# Mutating a minibinder against a zinc ABC transporter substrate-binding protein

Our target is a bacterial zinc ABC transporter substrate-binding protein.

Target sequence: MIPHRLAEARMRYLNKHCLMILIVFFISPINIEKVNAAPNGKLKVVTTLPVLKNLAEEIGGDKVQVEALADPHEDPHFVQPRPTLMKRGREADAFIEIGLQLELWTENLINGSGNLKIQKGQPGLIIASTNVPTLELPQSLSREWGDVHPYGNPHIWLDPINAKQITENIANGFKAIDQANAAYYEQRLAAFHHKIDDALFGADLVREIGGSKLTRLARQGKLLEYLKTRNLDDKLGGWLKKAEPLAGLKIISYHKTWVYFAQRFGFTIPLELEEKPGIEPSARHRDRVIETMKAQNIKTILVEQFYKRTAADYIAEQTGARVVVVPIDVGSNASTPTYFDLIDYLIASLLP

Starting binder: MWYIPPPNNPDMQKLKRIMEEYLREEGADPKELQRRILELVKKAKDPFKMYYLFRMLKYLERKHGGDVRKAIRNFKRNFGLA

Predicted starting complex, target first:
């Protein structure tokens, strides 16, 4: 019998011998079986979205081979089940998805693949949204149609701070299944976080305050106040500086894609063209949007590139607004080959 | 447990019947098809899963240039309802 020594005979855990036994048990890698580099020297990584492919490549470097399943030009909610997708899942060492029920098609693919490495609860299944604070969490689940995201809005990658958490989740997954290269993945994670910090806050602030503190302040919504009270607001650079003209604007969007991007860059979206997901706006809803835009002096309609422009063009004609058509993913056009290019493109497209 | 219901699921079979009736009817009204599917969604055992399938059909309609019949045929093939 191994008594617990929480007081004195619990001292078996507290004295040198029990502590050594507890340490040995803790560091024994009972669940580590044959965790090493893939047979060809690279992990075979499958992702849902192309943005996850780009981020996985940043973290995995030359230790990974990554393939995205979704087409960057199409709505990522809808990938048609095909035998080739199950084959790709069957061969993967790691599978990366956003989660939050964005990719409802992945459960069938993963279960049908027969690949034990990527099943729920396995380190080879990497849920990018892990530990990401979510927005638009419904107060209660409704049995009525129209609300399909019970865990919050899934478009988390559109905030660069969330991209840092996503890459941490990816790095942790890669380390868990490829411990021999753990230091490599950690070095690449740190480098990527530094690149995001410089891109988002500007190199001067990162050098003076540090990326970790800047990120914490930004997550808390306290960054701009902190900088102003310390007379550092003139050192703000990067995307936050470039996007300053967006702050305080009101924009109409087609779908509820933009809540994370809008919160990060300081604009709001009072209405969407899509009356309910999958349902084109009625004449009455179009009139409501027109009235709102005129009353609130809204001049921009933001449309994801895979939606029809018909309603947006009509409303723009009635209001004098411009229609801004953008991708939501990496690789959607020649101007968005990387995550950094995607964020650059989105900010530039929205600037007045 | 599958997020997308299997073909033998009772609600999937109801969806199949609605789609087949639309395909058989010359001059069938796409708005009536939408109404019938949304009524099925409201009464389904799992309305969230059935609403996702409705959204999939709408996506396929867009992908096929508004051709509802082609979208239904594609849907039936992809989800084992042929």
């Amino acid at each position: 019998m191994i008594p617990h020594r929480l007081a004195e005979a619990r001292m078996r855990y507290l004295n040198k011998h029990c502590l050594m036994i507890l340490i040995v048990f803790f560091i024994s890698p009972i669940n580590i079986e044959k965790v090493n580099a893939a047979p060809n020297g690279k992990l075979k990584v499958v992702t849902t979205l192309p943005v996850l492919k780009n981020l996985a490549e940043e973290i995995g470097g030359d230790k990974v081979q990554v393939e995205a399943l979704a087409d960057p030009h199409e709505d990522p909610h809808f990938v048609q089940p095909r035998p080739t997708l199950m084959k790709r899942g069957r061969e993967a060492d790691a599978f990366i998805e956003i989660g939050l029920q964005l990719e409802l098609w992945t459960e069938n693919l993963i279960n049908g693949s027969g690949n034990l490495k990527i099943q729920k609860g396995q380190p080879g299944l990497i849920i990018a949204s892990t530990n990401v604070p979510t927005l638009e969490l419904p107060q209660s689940l409704s049995r009525e149609w129209g609300d399909v995201h019970p865990y919050g809005n899934p478009h988390i990658w559109l905030d660069p701070i969330n991209a840092k958490q996503i890459t941490e989740n990816i790095a942790n997954g890669f380390k868990a299944i490829d411990q021999a290269n753990a230091a490599y993945y950690e070095q690449r994670l740190a480098a990527f976080h530094h690149k995001i910090d410089d891109a988002l806050f500007g190199a001067d602030l990162v050098r003076e305050i540090g990326g970790s503190k800047l990120t914490r302040l930004a997550r808390q919504g306290k960054l701009l106040e902190y900088l102003k009270t310390r007379n550092l607001d003139d050192k703000l650079g990067g995307w936050l500086k470039k996007a300053e003209p967006l702050a305080g604007l009101k924009i109409i969007s087609y779908h509820k894609t933009w809540v994370y991007f809008a919160q990060r860059f300081g604009f709001t979206i009072p209405l969407e063209l899509e009356e309910k997901p999958g349902i084109e706006p009625s004449a009455r809803h179009r009139d409501r949007v027109i009235e709102t835009m005129k009353a609130q002096n809204i001049k921009t309609i933001l449309v994801e590139q895979f939606y029809k422009r018909t309603a947006a063009d009509y409303i723009a004609e009635q209001t004098g607004a411009r229609v801004v058509v953008v991708p939501i993913d990496v690789g959607s056009n020649a101007s968005t080959p990387t995550y950094f290019d995607l964020i650059d493109y989105l900010i530039a497209s929205l600037l007045p | 447990m599958w997020y997308i219901p299997p073909p033998n699921n009772p609600d999937m079979q109801k969806l199949k019947r609605i789609m087949e009736e639309y395909l058989r009817e010359e001059g069938a009204d796409p708005k009536e098809l939408q109404r019938r599917i949304l009524e099925l969604v409201k009464k389904a055992k799992d309305p969230f899963k059935m609403y996702y399938l409705f959204r999939m059909l709408k996506y396929l309609e867009r992908k096929h240039g508004g051709d509802v019949r082609k979208a239904i045929r594609n849907f039936k093939r992809n989800f084992g309802l042929a």

Every structure here is a computed model, and every effect on binding is an estimate that no experiment has checked.

## R55W

Let's begin in the binder's third helix, where R55 lies against the target's F78 and P277. With tryptophan there, the candidate is predicted to bind better and becomes our working design.

W55 keeps both partners and adds the target's H77, V148 and H255. A broad ring probably fills this space more fully than arginine's slender chain. Elsewhere, the binder's Y3 and F48 gain contacts, while its Y52 and Y59 lose hydrogen bonds.

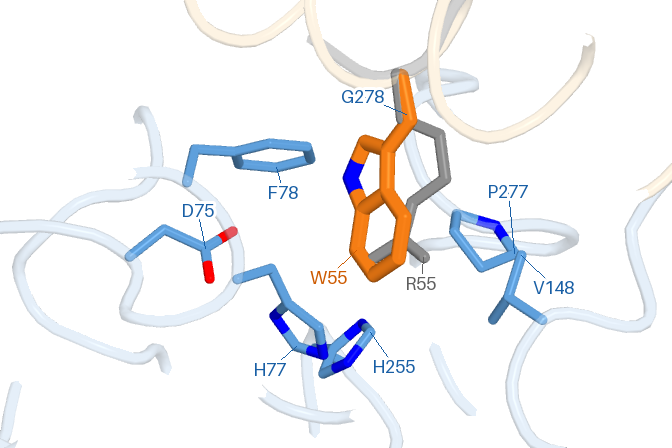
R55W near target H77, F78, V148, H255 and P277, with the old side chain gray, the new one orange and the target's residues blue. Each close-up shows one of several predicted models, with close polar atoms joined by dashes; the text follows the consensus of the predictions, so the two can differ.

## P5I/F48P

Binder P5, in the opening loop, has no lasting contact, while F48, in helix 3, rests on target D147, V148 and P150. The pair comes out ahead in the prediction, and we keep both.

I5 stays clear of the target, and P48 only grazes it. However, binder Y3 gains a backbone hydrogen bond to target N108, I4 reaches target W105, and K49 forms a salt bridge with target E107, though some other contacts go. The binder may be settling differently, but we cannot credit either mutation alone.

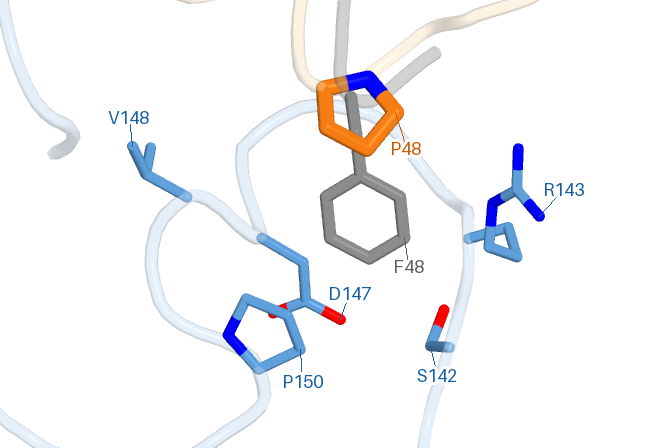
F48P beside target D147, V148 and P150.

## Y51I/W55N

Now take two aromatics in helix 3. Binder Y51 touches target W145, G146, V148 and P277, and hydrogen-bonds to the P277 backbone. W55 sits among the target's H77, F78, V148, H255 and P277.

This candidate is far less likely to bind, by the model, so we drop it. It cannot even be placed reliably on the target. Removing both rings plausibly strips out the center of the interface.

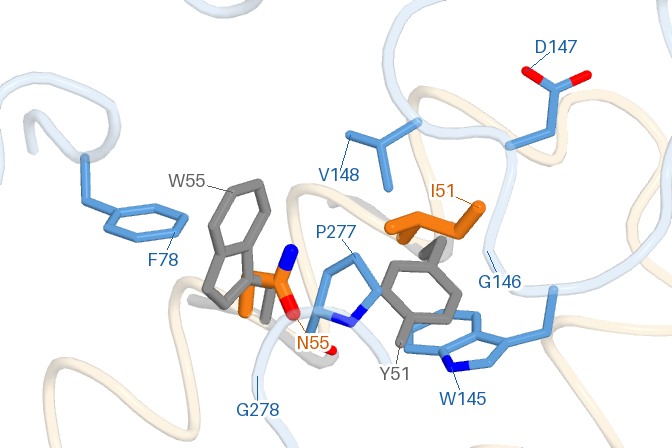
Y51I/W55N, shown with target F78, W145, G146, V148 and P277.

## M56W

One step along the helix, binder M56 touches target F78 and Q80. Tryptophan outperforms it in silico and joins the working design.

W56 retains those neighbors and extends to the target's V79 and W105. The wider nonpolar face seems to outweigh the losses, which include binder K49's salt bridge and I4's contact with W105.

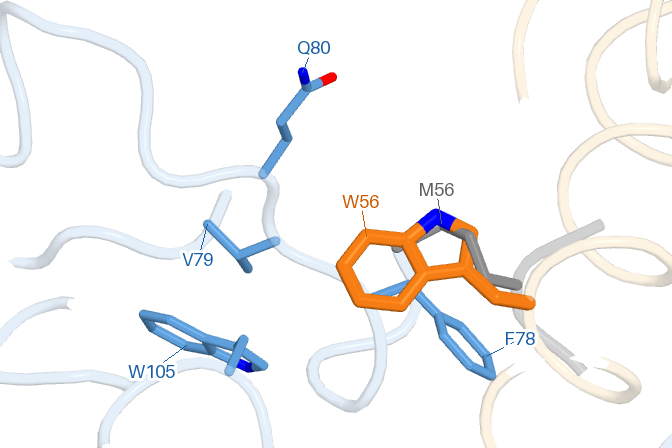
M56W among target F78, V79, Q80 and W105.

## N78I/A82E

Binder N78, in helix 4, leans on target Q80, and the terminal A82 has no regular partner. The candidate ranks about level, leaving the working design unchanged.

I78 still meets Q80, and E82 finds nothing. Binder W56 and R62 each lose a contact, apparently at little net cost.

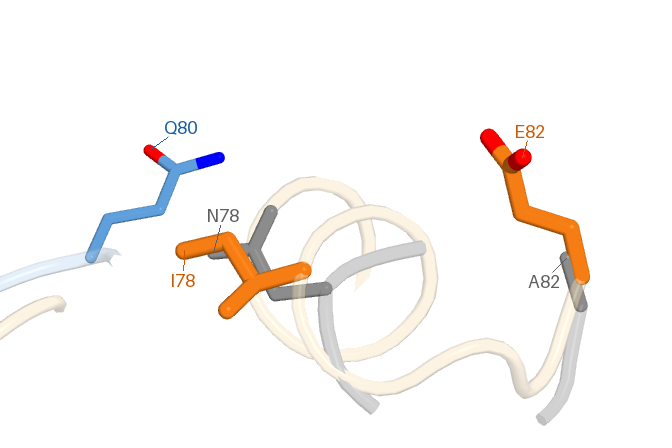
N78I/A82E, with target Q80.

## P47E/Y59E

Both positions are in helix 3. Binder P47 is by now free of the target, whereas Y59 hydrogen-bonds to target E74 and lies against D75 and F78. The prediction puts this pair behind, and we set it aside.

E47 makes no contact. E59 still touches F78, but loses the hydrogen bond and brings negative charge near D75. Repulsion and the missing ring are likely costs, although P47E may contribute.

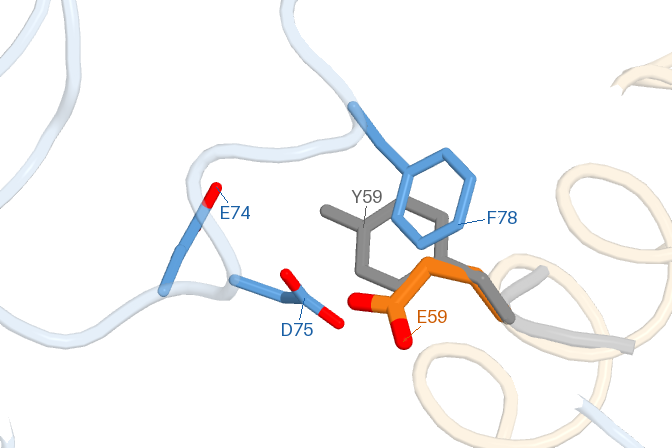
Y59E facing target E74, D75 and F78.

## I4Q/R62M

Binder I4, in the opening loop, brushes target L104, W105 and N108. R62, in helix 3, lies along target Y307 and K308 and hydrogen-bonds to the F306 backbone. This candidate is predicted to bind worse and is not kept.

Q4 rests on L104. M62 preserves the packing but cannot donate that hydrogen bond, which may explain the decline, though neither mutation is tested alone.

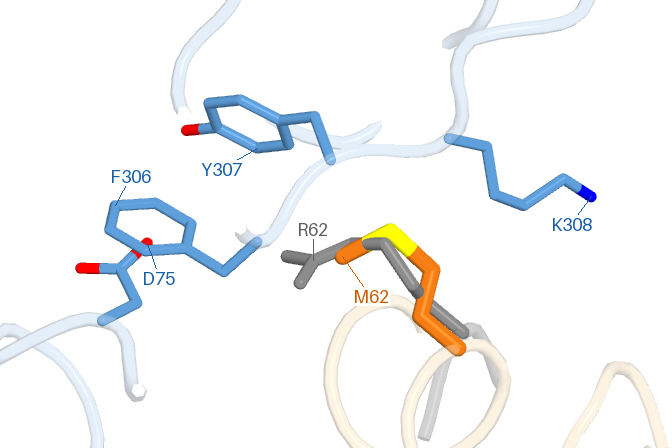
R62M next to target F306, Y307 and K308.

## Y51P/Y52N

Binder Y51 contacts target G146 and P277, and its neighbor Y52 contacts target F78 and L104. They also hydrogen-bond to the backbone of P277 and H77, respectively. The candidate ranks far worse, so both tyrosines stay.

The binder shifts on the target. P51 hardly reaches target V148, N52 bonds to target Q101 while still touching L104, and binder Y59 loses its hold on target E74 and D75. Losing two rings probably unseats the helix, and proline may also distort it.

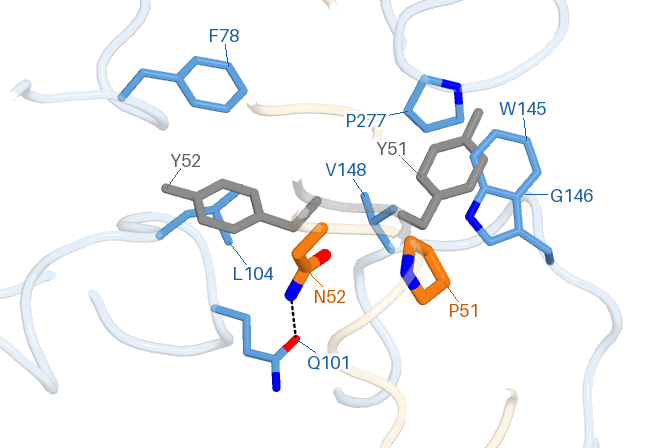
Y51P/Y52N, with target F78, Q101, L104, G146 and P277.

## F54I/K58Y

A helical turn apart, binder F54 and K58 rest on target I279 and G278, respectively. The pair underperforms by a wide margin in silico and is discarded.

I54 no longer holds I279, while Y58 covers both G278 and I279. Binder Y52 also comes off target F78, and Y59 off target D75. Perhaps the relocated bulk disturbs how the helix sits, but the contacts don't fully explain so large a drop.

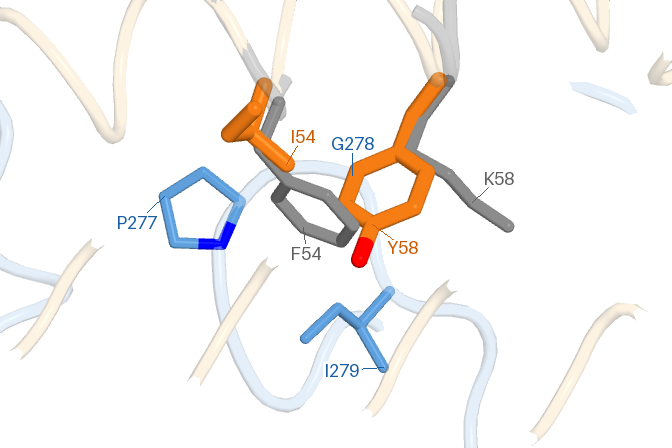
F54I/K58Y alongside target P277, G278 and I279.

## A44S

Binder A44 lies in the loop before helix 3, off the interface. Serine ranks about the same, and we keep alanine. Its added hydroxyl finds no target partner.

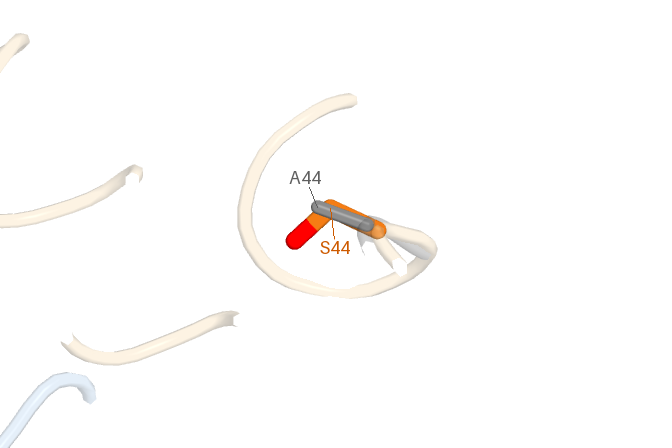
A44S, with no target residue close enough to draw.

## W55S

Binder W55 currently spans target H77, F78, V148, H255, P277 and G278. With serine, the candidate is less likely to bind, by the model, and tryptophan stays.

S55 touches only F78. This single mutation isolates the position, and suggests that a small side chain leaves too much of the space empty.

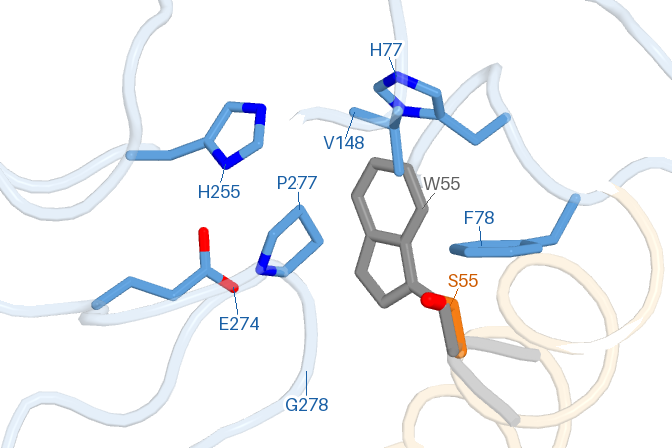
W55S amid target H77, F78, V148, H255, P277 and G278.

## P6D

In the binder's opening loop, P6 makes no lasting contact. Aspartate leaves the prediction essentially unchanged and is not adopted. D6 also stays off the target, so its charge presumably has little to act on.

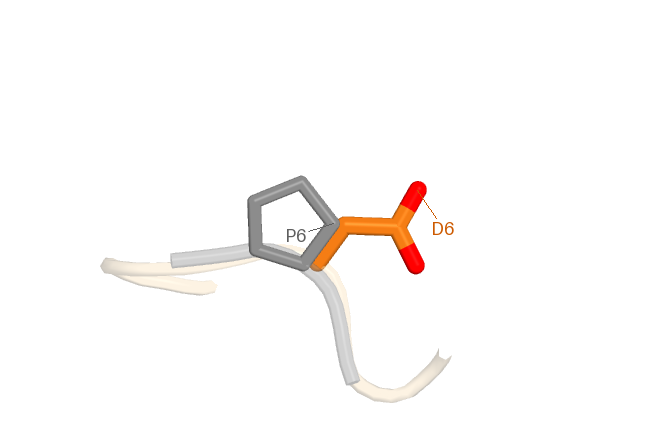
P6D, with no target residue near enough to show.

## A28G

Binder A28 occupies another loop away from the target. Glycine comes out roughly even, so the working design stands. It makes no contact either, and any added flexibility seems to matter little.

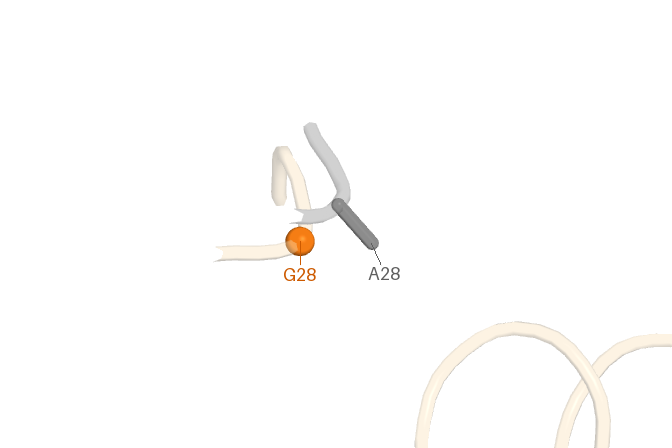
A28G, with no target residue within drawing range.

## W2M/Y59K

Near the binder's N terminus, W2 lies on target Q80, P81 and N108. Y59, remember, hydrogen-bonds to target E74 and touches D75 and F78. This candidate is predicted to bind far worse, and we leave it behind.

M2 retains only N108. K59 keeps F78 and forms a salt bridge with E74, but loses D75. Complementary charge apparently cannot make up for removing two aromatic surfaces, though we cannot divide the cost between them.

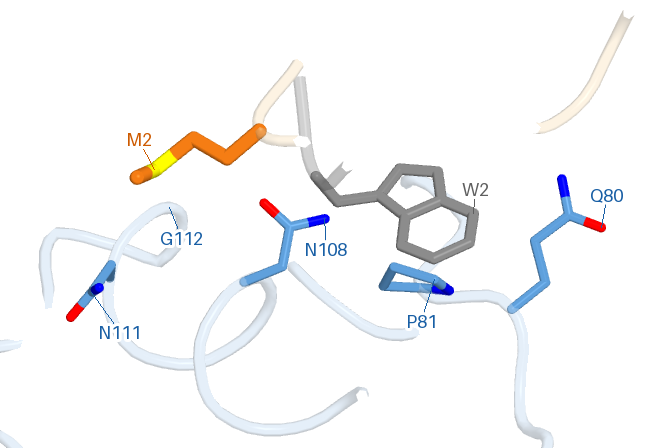
W2M near target Q80, P81 and N108.

## A44N

We return to binder A44, in its loop clear of the target. Asparagine makes no appreciable difference in silico and is not carried forward. Like serine, it touches nothing on the target, suggesting a tolerant position.

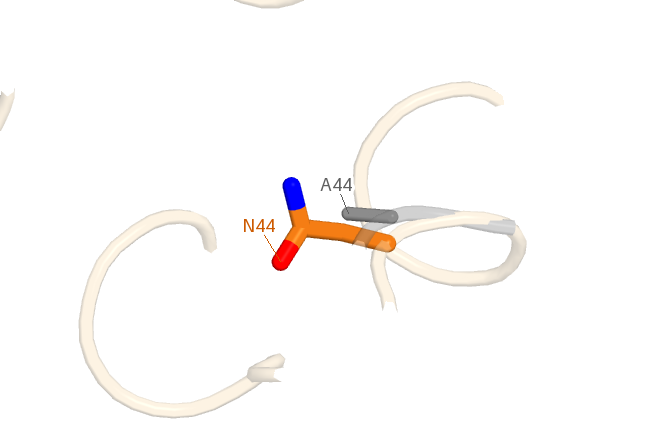
A44N, with no target residue close enough to appear.

## W55Q

Here glutamine replaces binder W55, the ring reaching from target H77 and F78 to V148, H255, P277 and G278. The candidate ranks worse, and we retain tryptophan.

Q55 reaches only F78 and P277, just as the original arginine did, and binder R62 slips off target K308. Length alone seems a poor substitute for a broad ring.

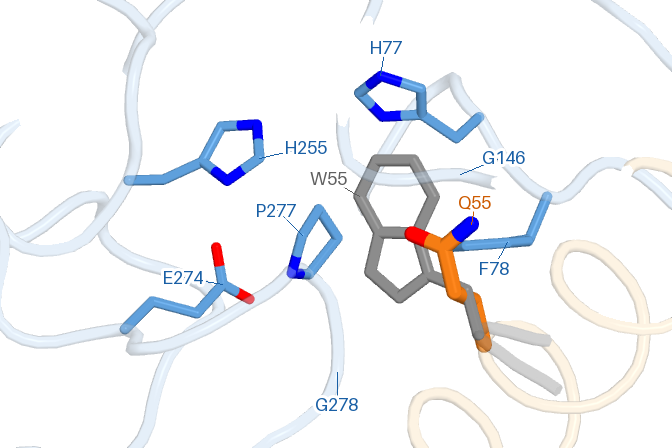
W55Q among target H77, F78, H255, P277 and G278.

## P48K

Binder P48, early in helix 3, just skims target V148. Lysine is predicted to bind about equally well, so proline remains.

K48 only brushes target Q101, D147 and P150, and binder R62 loses target K308. Proline's particular shape therefore seems unnecessary here.

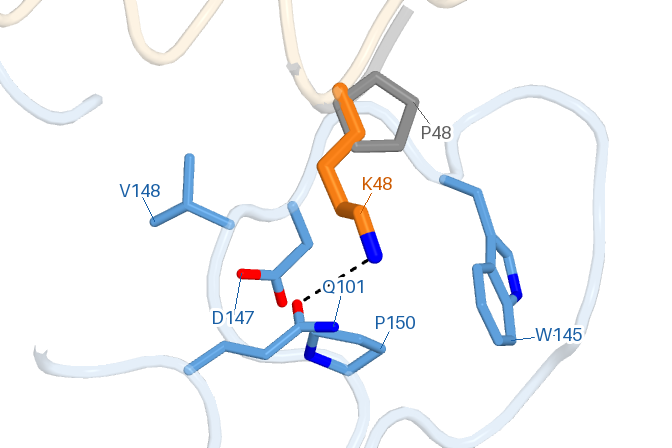
P48K near target Q101, D147, V148 and P150.

## What this target wants from a binder

The best design overall carries P5I/F48P/R55W/M56W. It ranks far better than the start, and its interface is modeled with confidence.

Final binder: MWYIIPPNNPDMQKLKRIMEEYLREEGADPKELQRRILELVKKAKDPPKMYYLFWWLKYLERKHGGDVRKAIRNFKRNFGLA

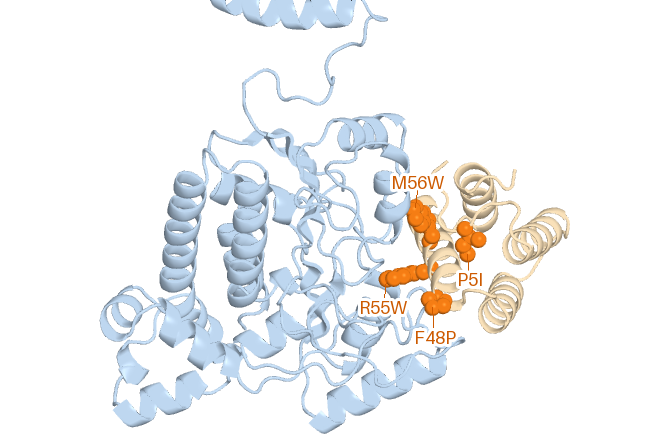
The final complex, with the target pale blue, the binder pale orange and the side chains that differ from the start as orange spheres.

The predictions favor an aromatic face on the binder's third helix, gathered around target F78. The clearest evidence is for tryptophan at binder positions 55 and 56, the first reaching toward target H77, V148 and H255, the second toward V79 and W105.

Paired mutations give less direct support for the rest. They favor binder Y51, Y52 and Y59, which combine ring packing with hydrogen bonds to the target's P277 backbone, H77 backbone and E74, respectively. They also favor keeping binder F54 and K58 against target I279 and G278, a hydrogen-bond donor such as R62 by the target's F306 backbone, and W2 over target Q80 and P81.

By the model, the things to avoid are smaller polar residues at binder position 55, removing aromatic contacts in pairs, and probably negative charge facing target E74 and D75. A new salt bridge need not repay lost packing. Binder positions 6, 28 and 44 tolerate the mutations tried, as do 78 and 82 together, and position 48 accepts lysine as readily as proline, but none of those swaps improves predicted binding.